Designing a minibinder against the Alphabaculovirus Ac29-like protein

Target sequence: MPIVYGDNSNSSKSDLVKRSKDDSLRNKLNQILQAKKQLSIQMQHWERIKRITKDPKEVADIEQKLTKLRMDFLKFGSENF

Starting binder, 64 residues: MKKITKEEIEELIEETIEFIRDLYEWLRENPSPELAEKVAEYVTPSVVTIVELLENAKKKKKKS

Modelled complex:
Amino acid sequence: MPIVYGDNSNSSKSDLVKRSKDDSLRNKLNQILQAKKQLSIQMQHWERIKRITKDPKEVADIEQKLTKLRMDFLKFGSENF
Amino acid sequence: MKKITKEEIEELIEETIEFIRDLYEWLRENPSPELAEKVAEYVTPSVVTIVELLENAKKKKKKS
Repeated sequence: MPIVYGDNSNSSKSDLVKRSKDDSLRNKLNQILQAKKQLSIQMQHWERIKRITKDPKEVADIEQKLTKLRMDFLKFGSENF
Repeated sequence: MKKITKEEIEELIEETIEFIRDLYEWLRENPSPELAEKVAEYVTPSVVTIVELLENAKKKKKKS
């Protein structure tokens, strides 16, 4: 059996699986963060509109939209990881 | 259309907190400045969003 420097020749399958899983999780986290940026833009858009809206009925409708966007923002993490 | 309930909000908040805990466990097992930055980038706006959801629920309770 050849001996090589470092851990690569004697690494267990659990080490290789852990490293592959870690790379996969890092990619998923990056994808989640990119998607959440799009939701954040929509949330900022509606928050700005809410600040200049005077009709209380329209403000209430905007607040409902924001609540849904905030829920989607949180769901994106746990449901996609 | 169905109205979002307080129970749905609370359940999602608890699920998010559990996920945040899992992210910090992962960081503890795999410490790196890059991963720590990405975890913080997830956690900070998630906590803000949780606070916003809780504050809106309080306002609707007072107005009813």

The site is mostly helical. The binder's first helix lies along target Met71, Leu74, Ser78 and Phe81 and reaches Leu25. Its second helix runs from target Leu29 and Leu33 past Phe73 to Arg70. All structures and outcomes here are computed, with binding judged from modelled interfaces and never measured.

Each round mutates the running best, initially the starting binder. Mutated positions always belong to the binder.

Round 1. Problem: Phe19 rests against target Gly77, Ser78 and Phe81, while Asn56 grazes Thr67 and Arg70. What does F19H + N56Y do? Solution: The modelled interaction gets much weaker. No reliable complex emerges, so new contacts are unknown. Polar histidine may suit the surface by target Phe81 poorly, though the tyrosine could also be responsible.

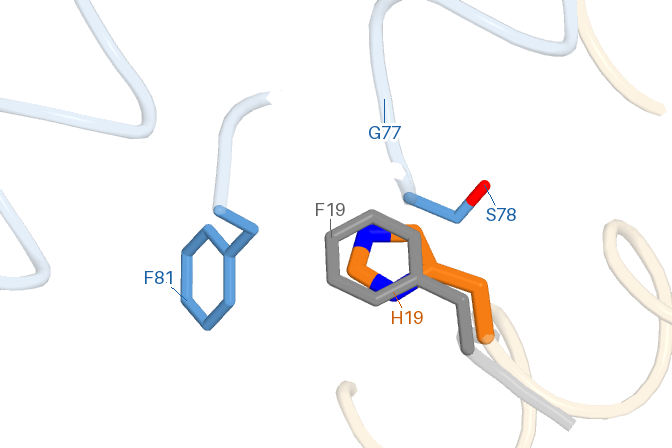
F19H overlaid on the earlier pose near target Gly77, Ser78 and Phe81, with the old side chain gray, the new one orange and target residues blue. Each close-up shows one of several predicted models, with close polar atoms joined by dashes; the text follows the consensus of the predictions, so the two can differ.

Round 2. Problem: Thr16 lightly touches target Leu74, and Val39 brushes target Leu29. How does T16I + V39Y fare? Solution: It falls far behind in the prediction, and the binder's placement becomes uncertain. Both side chains grow, so crowding is possible, but neither mutation is tested alone.

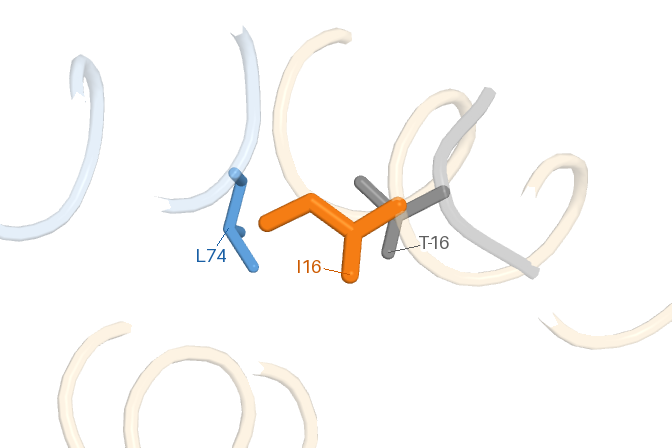
T16I overlaid on the earlier pose beside target Leu74.

Round 3. Problem: Ser46 skims target Lys36, Phe73 and Leu74, while Lys60 has no lasting target contact. What follows from S46H + K60A? Solution: A large predicted loss, with no trustworthy binding arrangement. A histidine ring may need more room than the serine's position offers.

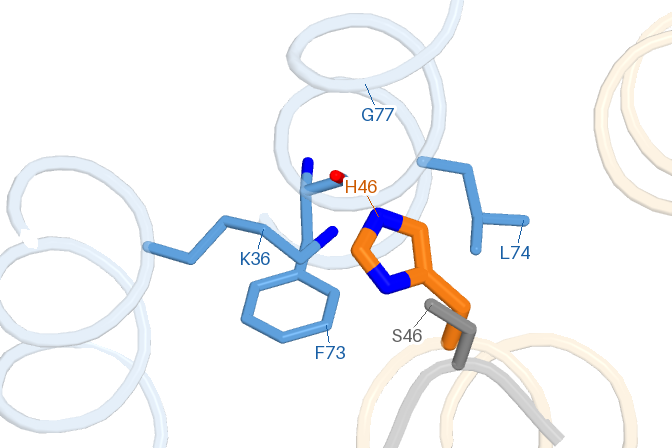
S46H overlaid on the earlier pose among target Lys36, Phe73, Leu74 and Gly77.

Round 4. Problem: Phe19 meets target Gly77, Ser78 and Phe81, and Thr49 meets Arg70, Phe73 and Leu74. What is the effect of F19I + T49V? Solution: The pair is predicted to impair binding. Both new residues keep the old partners. Binder Glu15 gains a hydrogen bond to target Ser78 and binder Thr16 settles against Leu74, but binder Trp26 loses Phe81. The aromatic cluster around target Phe81 may depend on the ring at position 19.

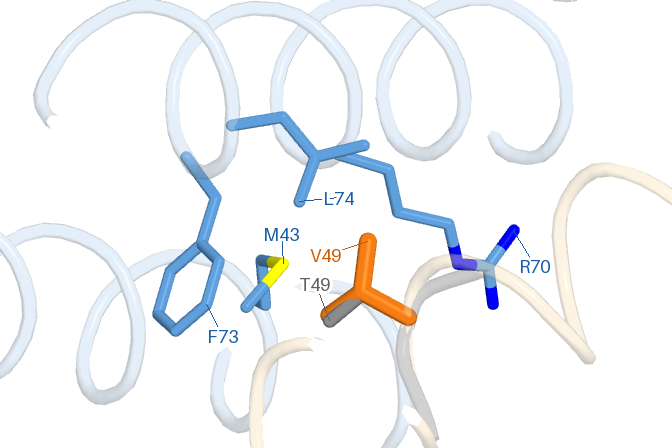
T49V with target Met43, Arg70, Phe73 and Leu74.

Round 5. Problem: Tyr42 lies against target Leu29, Ile32, Lys36 and Gly77. Glu52 forms a salt bridge with target Arg70 but sits near the like-charged Glu47. Where does Y42R + E52Q lead? Solution: The variant is far inferior by the score and cannot be placed with confidence. Arginine plausibly brings unwelcome positive charge to a greasy patch beside target Lys36.

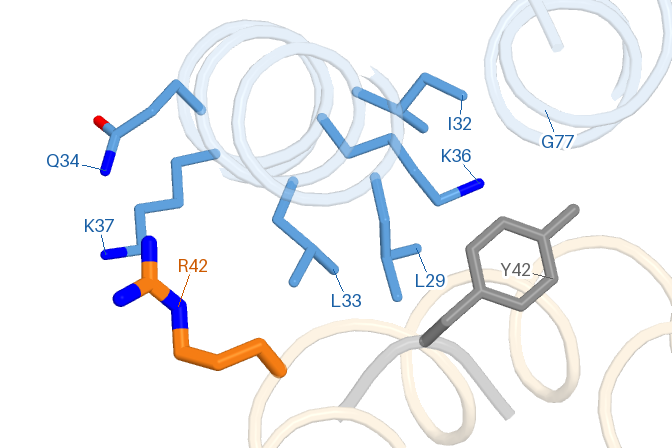
Y42R overlaid on the earlier pose near target Leu29, Ile32, Leu33 and Lys36.

Round 6. Problem: Ser32, in a binder loop, grazes target Arg26, and Tyr42 lies between target Leu29, Ile32, Lys36 and Gly77. What about S32A + Y42W? Solution: The modelled interaction weakens sharply, leaving no dependable pose. Tryptophan's double ring may fit this space badly, although the loop mutation could contribute.

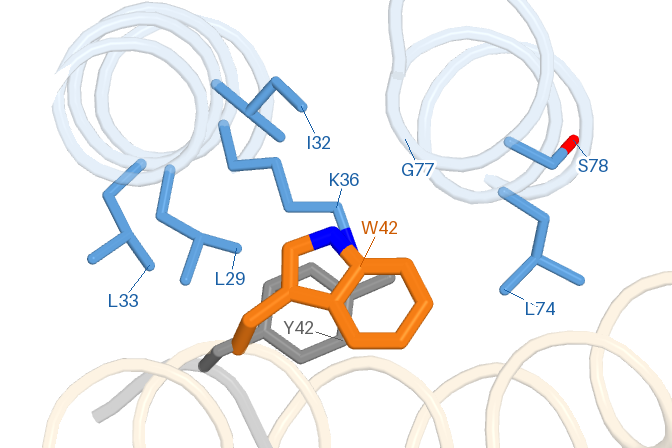
Y42W with target Leu29, Ile32, Lys36 and Gly77.

Round 7. Problem: Thr16 just reaches target Leu74, and Glu41 leans on target Leu33. How does T16G + E41N compare? Solution: It brings a large predicted loss and an unresolved complex. Glycine and asparagine both favor helices less than the residues they replace, so the binder's fold may suffer.

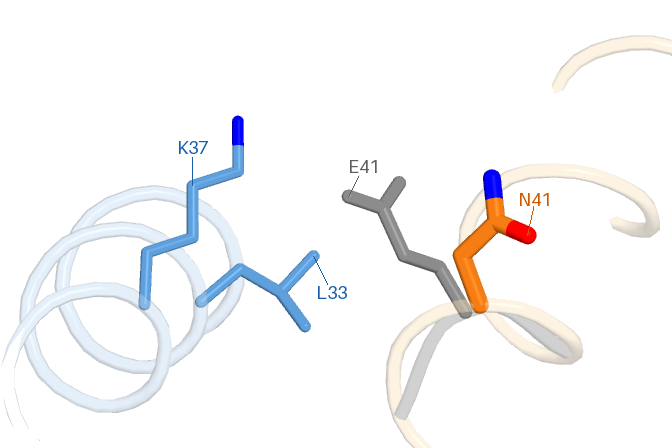
E41N overlaid on the earlier pose near target Leu33 and Lys37.

Round 8. Problem: Lys3 has no regular target partner, while Lys38 lies across target Leu29 and Leu33. What does K3L + K38L do? Solution: The modelled interaction gets stronger, and this becomes the running best. Leu38 keeps both leucines and adds target Arg26, while Leu3 stays uninvolved. A nonpolar side chain probably suits this patch better than a charged one. The gain comes despite binder Leu23 losing target Phe81 and binder Trp26 losing its hydrogen bond to Asp22.

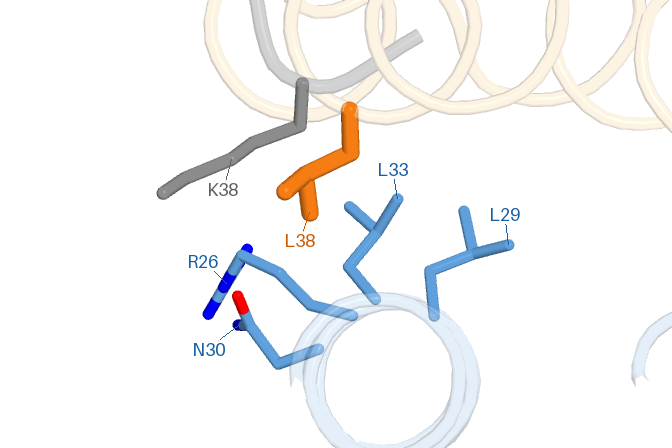
K38L with target Arg26, Leu29, Asn30 and Leu33.

Round 9. Problem: Leu12 nestles against target Met71, Leu74 and Lys75, and Trp26 touches target Leu25. How does L12Y + W26Y fare? Solution: It comes out far behind in the prediction. Tyr12 keeps the same partners, Tyr26 reaches target Lys21, Asp22 and Leu25, and binder Thr16 and Leu23 also gain contacts. These contacts do not explain the loss.

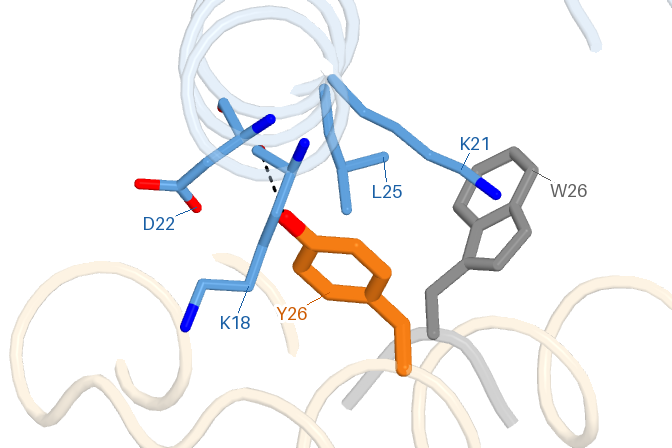
W26Y with target Lys18, Lys21, Asp22 and Leu25.

Round 10. Problem: Glu34 brushes target Arg26, and Ser46 skims target Lys36, Phe73 and Leu74. What comes of E34D + S46R? Solution: The pair is predicted to impair binding severely, and no credible pose remains. As with histidine earlier, a large residue at 46 may crowd the interface, here with added charge near target Lys36.

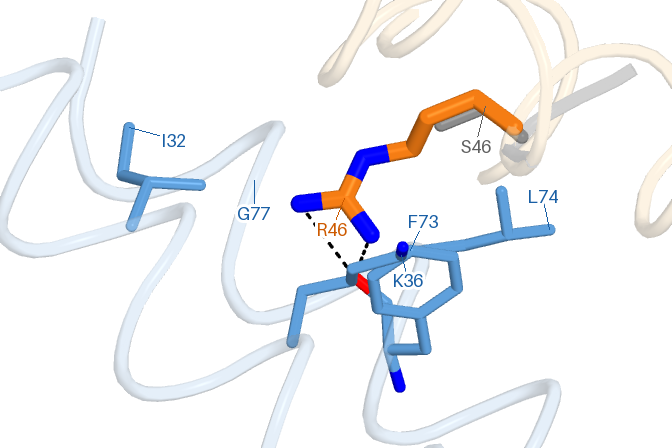
S46R with target Lys36, Phe73, Leu74 and Gly77.

Round 11. Problem: Leu12 contacts target Met71, Leu74 and Lys75, while Tyr42 now meets Ile32, Leu33, Lys36 and Gly77. What does L12Y + Y42F give? Solution: The variant is inferior by the score. Phe42 keeps its neighbors and adds target Leu29. Tyr12 loses target Leu74, which binder Thr16 picks up. A poorly fitting ring at 12 could be the cause, as could the missing hydroxyl at 42.

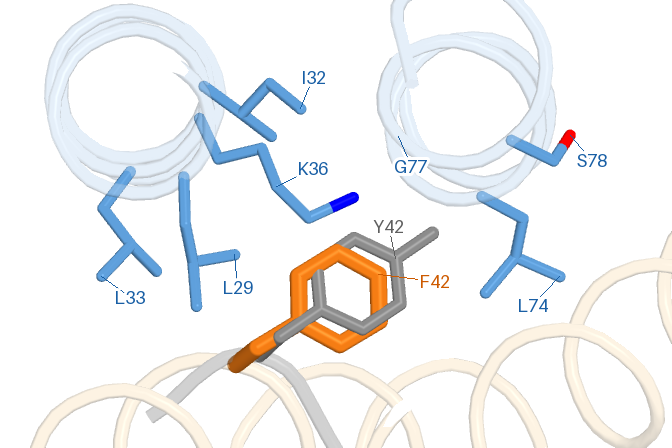
Y42F with target Leu29, Ile32, Leu33, Lys36 and Gly77.

Round 12. Problem: Lys2 makes no consistent target contact, and Glu52 pairs with target Arg70 close to Glu47. What is the effect of K2N + E52H? Solution: A predicted gain makes this the running best. His52 rests against target Arg70 without the salt bridge, Asn2 stays uninvolved, and binder Tyr42 loses target Ile32. Relieving repulsion from target Glu47 may outweigh the lost bridge. Glutamine also removed that charge in round 5, but Y42R may have masked any benefit.

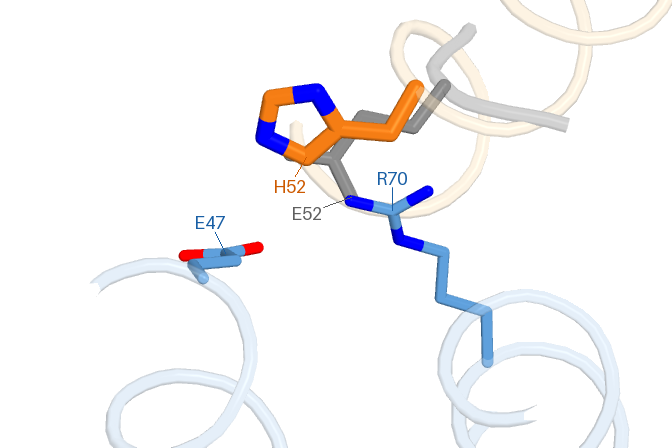
E52H with target Glu47 and Arg70.

Round 13. Problem: Leu12 still meets target Met71, Leu74 and Lys75. Trp26 now hydrogen-bonds to target Asp22 and touches Leu25 and Arg26. How does L12Y + W26Y fare on this background? Solution: The modelled interaction again gets much weaker. Tyr12 keeps its partners, and Tyr26 holds target Asp22 and Leu25 but loses Arg26. Binder Thr16 and Leu53 gain target Leu74, while binder Tyr42 trades Leu33 for Ile32. These shifts offer no clear reason for so large a drop.

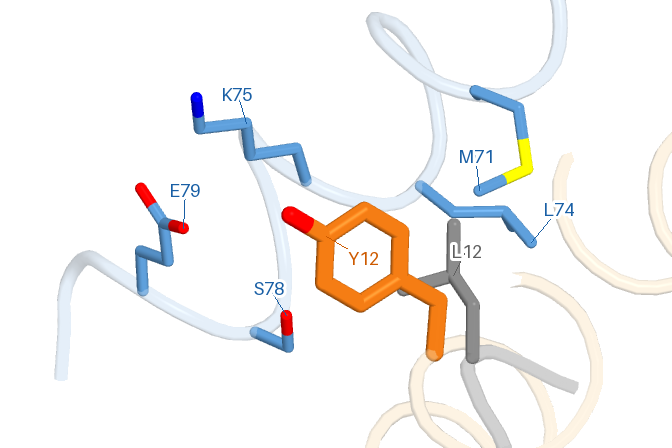
L12Y with target Met71, Leu74, Lys75 and Ser78.

Round 14. Problem: Leu12 sits against target Met71, Leu74 and Lys75, and the binder's loop residue Asn30 grazes target Lys18 and Asp22. What follows from L12Y + N30S? Solution: It trails far behind in the prediction, without a convincing complex. Tyr12 has now accompanied losses with different partner mutations, suggesting that its bulk or polar tip suits this spot poorly.

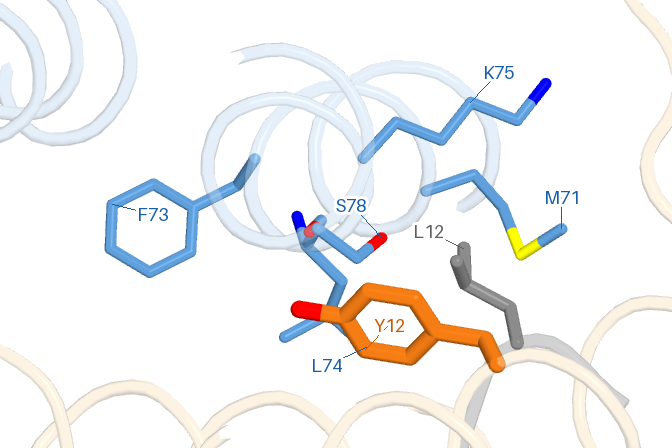
L12Y overlaid on the earlier pose near target Met71, Leu74 and Lys75.

Round 15. Problem: Binder Asn30 lightly touches target Lys18 and Asp22, and Pro45 rests on target Phe73. What does N30S + P45E do? Solution: Predicted binding is about unchanged, and the running best stays. Ser30 hydrogen-bonds to both target residues, and Glu45 keeps Phe73. Exposed hydrogen bonds may add little because water competes for them. Ser30 appears tolerable, which points further toward Tyr12 in round 14.

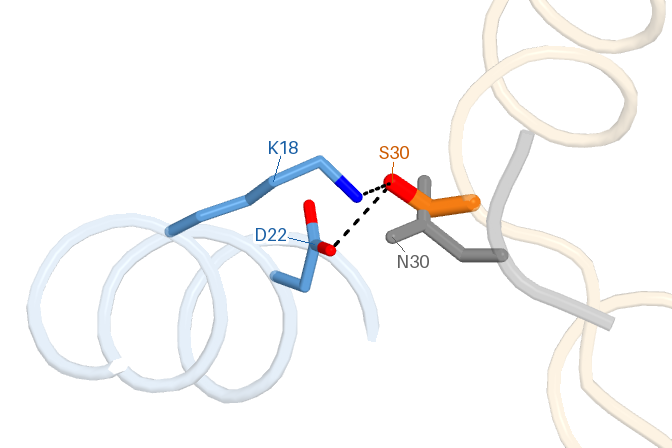
N30S with target Lys18 and Asp22.

Round 16. Problem: Thr49 contacts target Arg70, Phe73 and Leu74, and Asn56 now hydrogen-bonds to target Thr67. How does T49V + N56E compare? Solution: It comes out ahead in the prediction and becomes the running best. Val49 adds target Met43, binder Thr16 and Leu53 gain Leu74, and Glu56 only brushes Thr67. Swapping a hydroxyl for a methyl plausibly suits this nonpolar pocket. Valine also featured in the round 4 loss, so either F19I outweighed it there or Glu56 matters here.

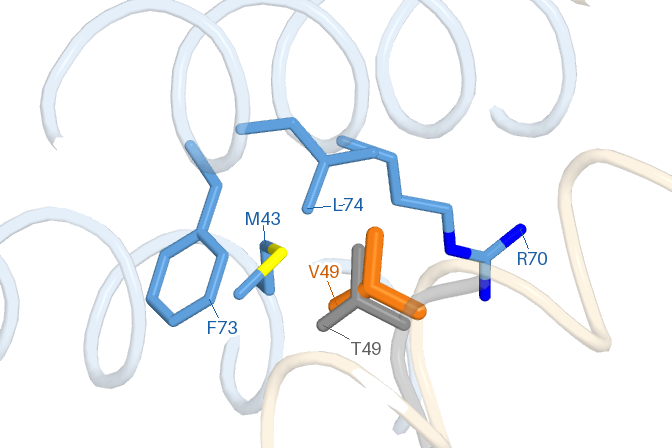
T49V with target Met43, Arg70, Phe73 and Leu74.

Round 17. Problem: Met1 has no stable target contact, while Leu12 meets target Met71, Leu74 and Lys75. What about M1L + L12I? Solution: The variant is roughly level by the score and is not carried forward. Ile12 keeps the same partners and Leu1 stays uninvolved, though binder Thr16 loses target Leu74. An aliphatic residue of leucine's size seems to suffice at 12.

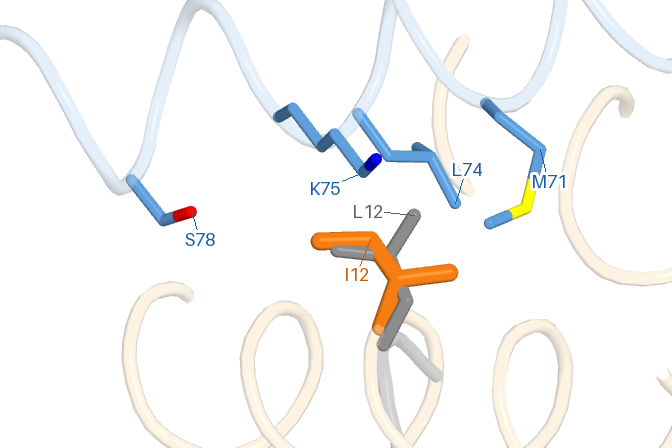
L12I with target Met71, Leu74, Lys75 and Ser78.

Round 18. Problem: Val49 sits among target Met43, Arg70, Phe73 and Leu74, and Glu56 grazes target Thr67. Where does V49L + E56R lead? Solution: The result is a large predicted loss, with the binder's position in doubt. Leucine may overfill the pocket, or arginine may be repelled by target Arg70. The two cannot be separated here.

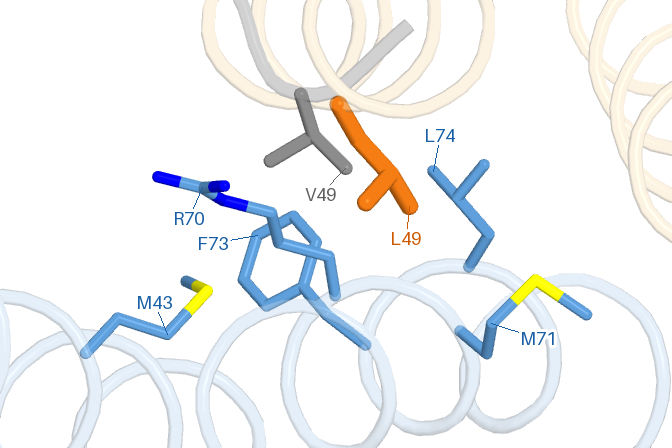
V49L overlaid on the earlier pose among target Met43, Arg70, Phe73 and Leu74.

Round 19. Problem: Ile4 touches target Thr67, Lys68 and Met71, while Tyr42 meets Leu33, Lys36 and Gly77. What does I4V + Y42Q give? Solution: The modelled interaction gets weaker. Val4 loses target Lys68. Gln42 touches target Leu29 and Leu33 and hydrogen-bonds to Lys36, but gives up Gly77. Binder Leu3 and Leu23 gain contacts, yet binder Leu38 loses both target leucines. Thinner nonpolar packing is a likely cause.

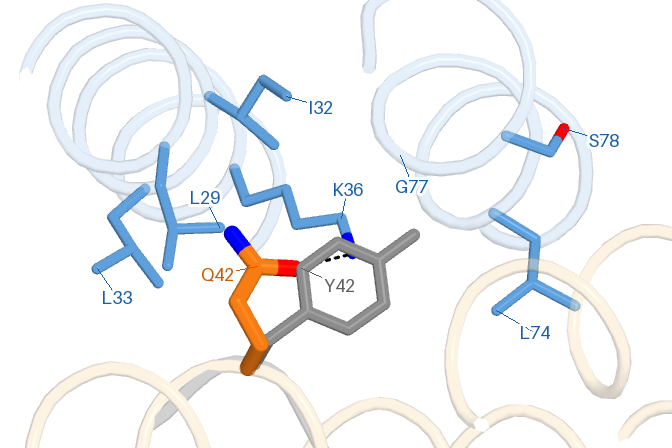
Y42Q with target Leu29, Leu33, Lys36 and Gly77.

The overall best is the round 16 design, which carries K2N + K3L + K38L + T49V + E52H + N56E. It shows a large predicted gain over the start, and its interface is modelled with confidence.

Final sequence: MNLITKEEIEELIEETIEFIRDLYEWLRENPSPELAELVAEYVTPSVVVIVHLLEEAKKKKKKS

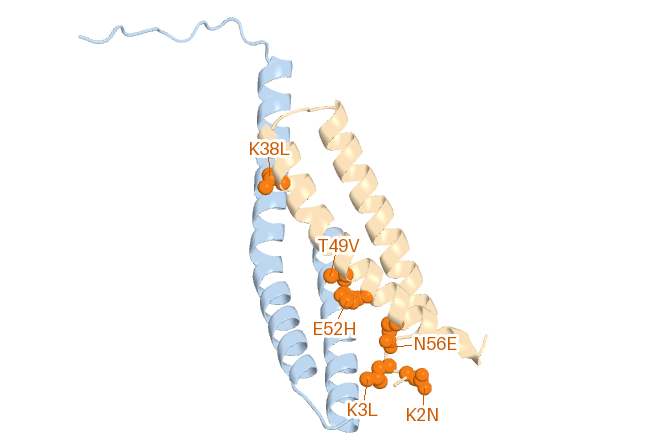
The final complex, with the target pale blue, the binder pale orange and side chains that differ from the start as orange spheres.

What does this target want? Mutations came in pairs, so single-position lessons are inferences, but the predictions favor a largely nonpolar face. Binder Ile4, Ile9, Leu12 and Leu53 cover target Met71, and Leu12, Thr16, Val49 and Leu53 surround Leu74. Position 12 accepts leucine or isoleucine, while 49 does best as compact valine. Aromatic Phe19 and Trp26 meet target Phe81. Leucine is favored at 38, over target Leu29 and Leu33, tyrosine at 42, beside Lys36 and Gly77, and histidine at 52, against Arg70.

The predictions argue against tyrosine at 12, large residues at 46, and replacing Phe19, Trp26 or Tyr42. They also suggest avoiding negative charge near target Glu47 and helix-weakening residues at 16 and 41. Extra hydrogen bonds at the rim bring no clear predicted benefit, and well-fitted nonpolar side chains appear to matter more.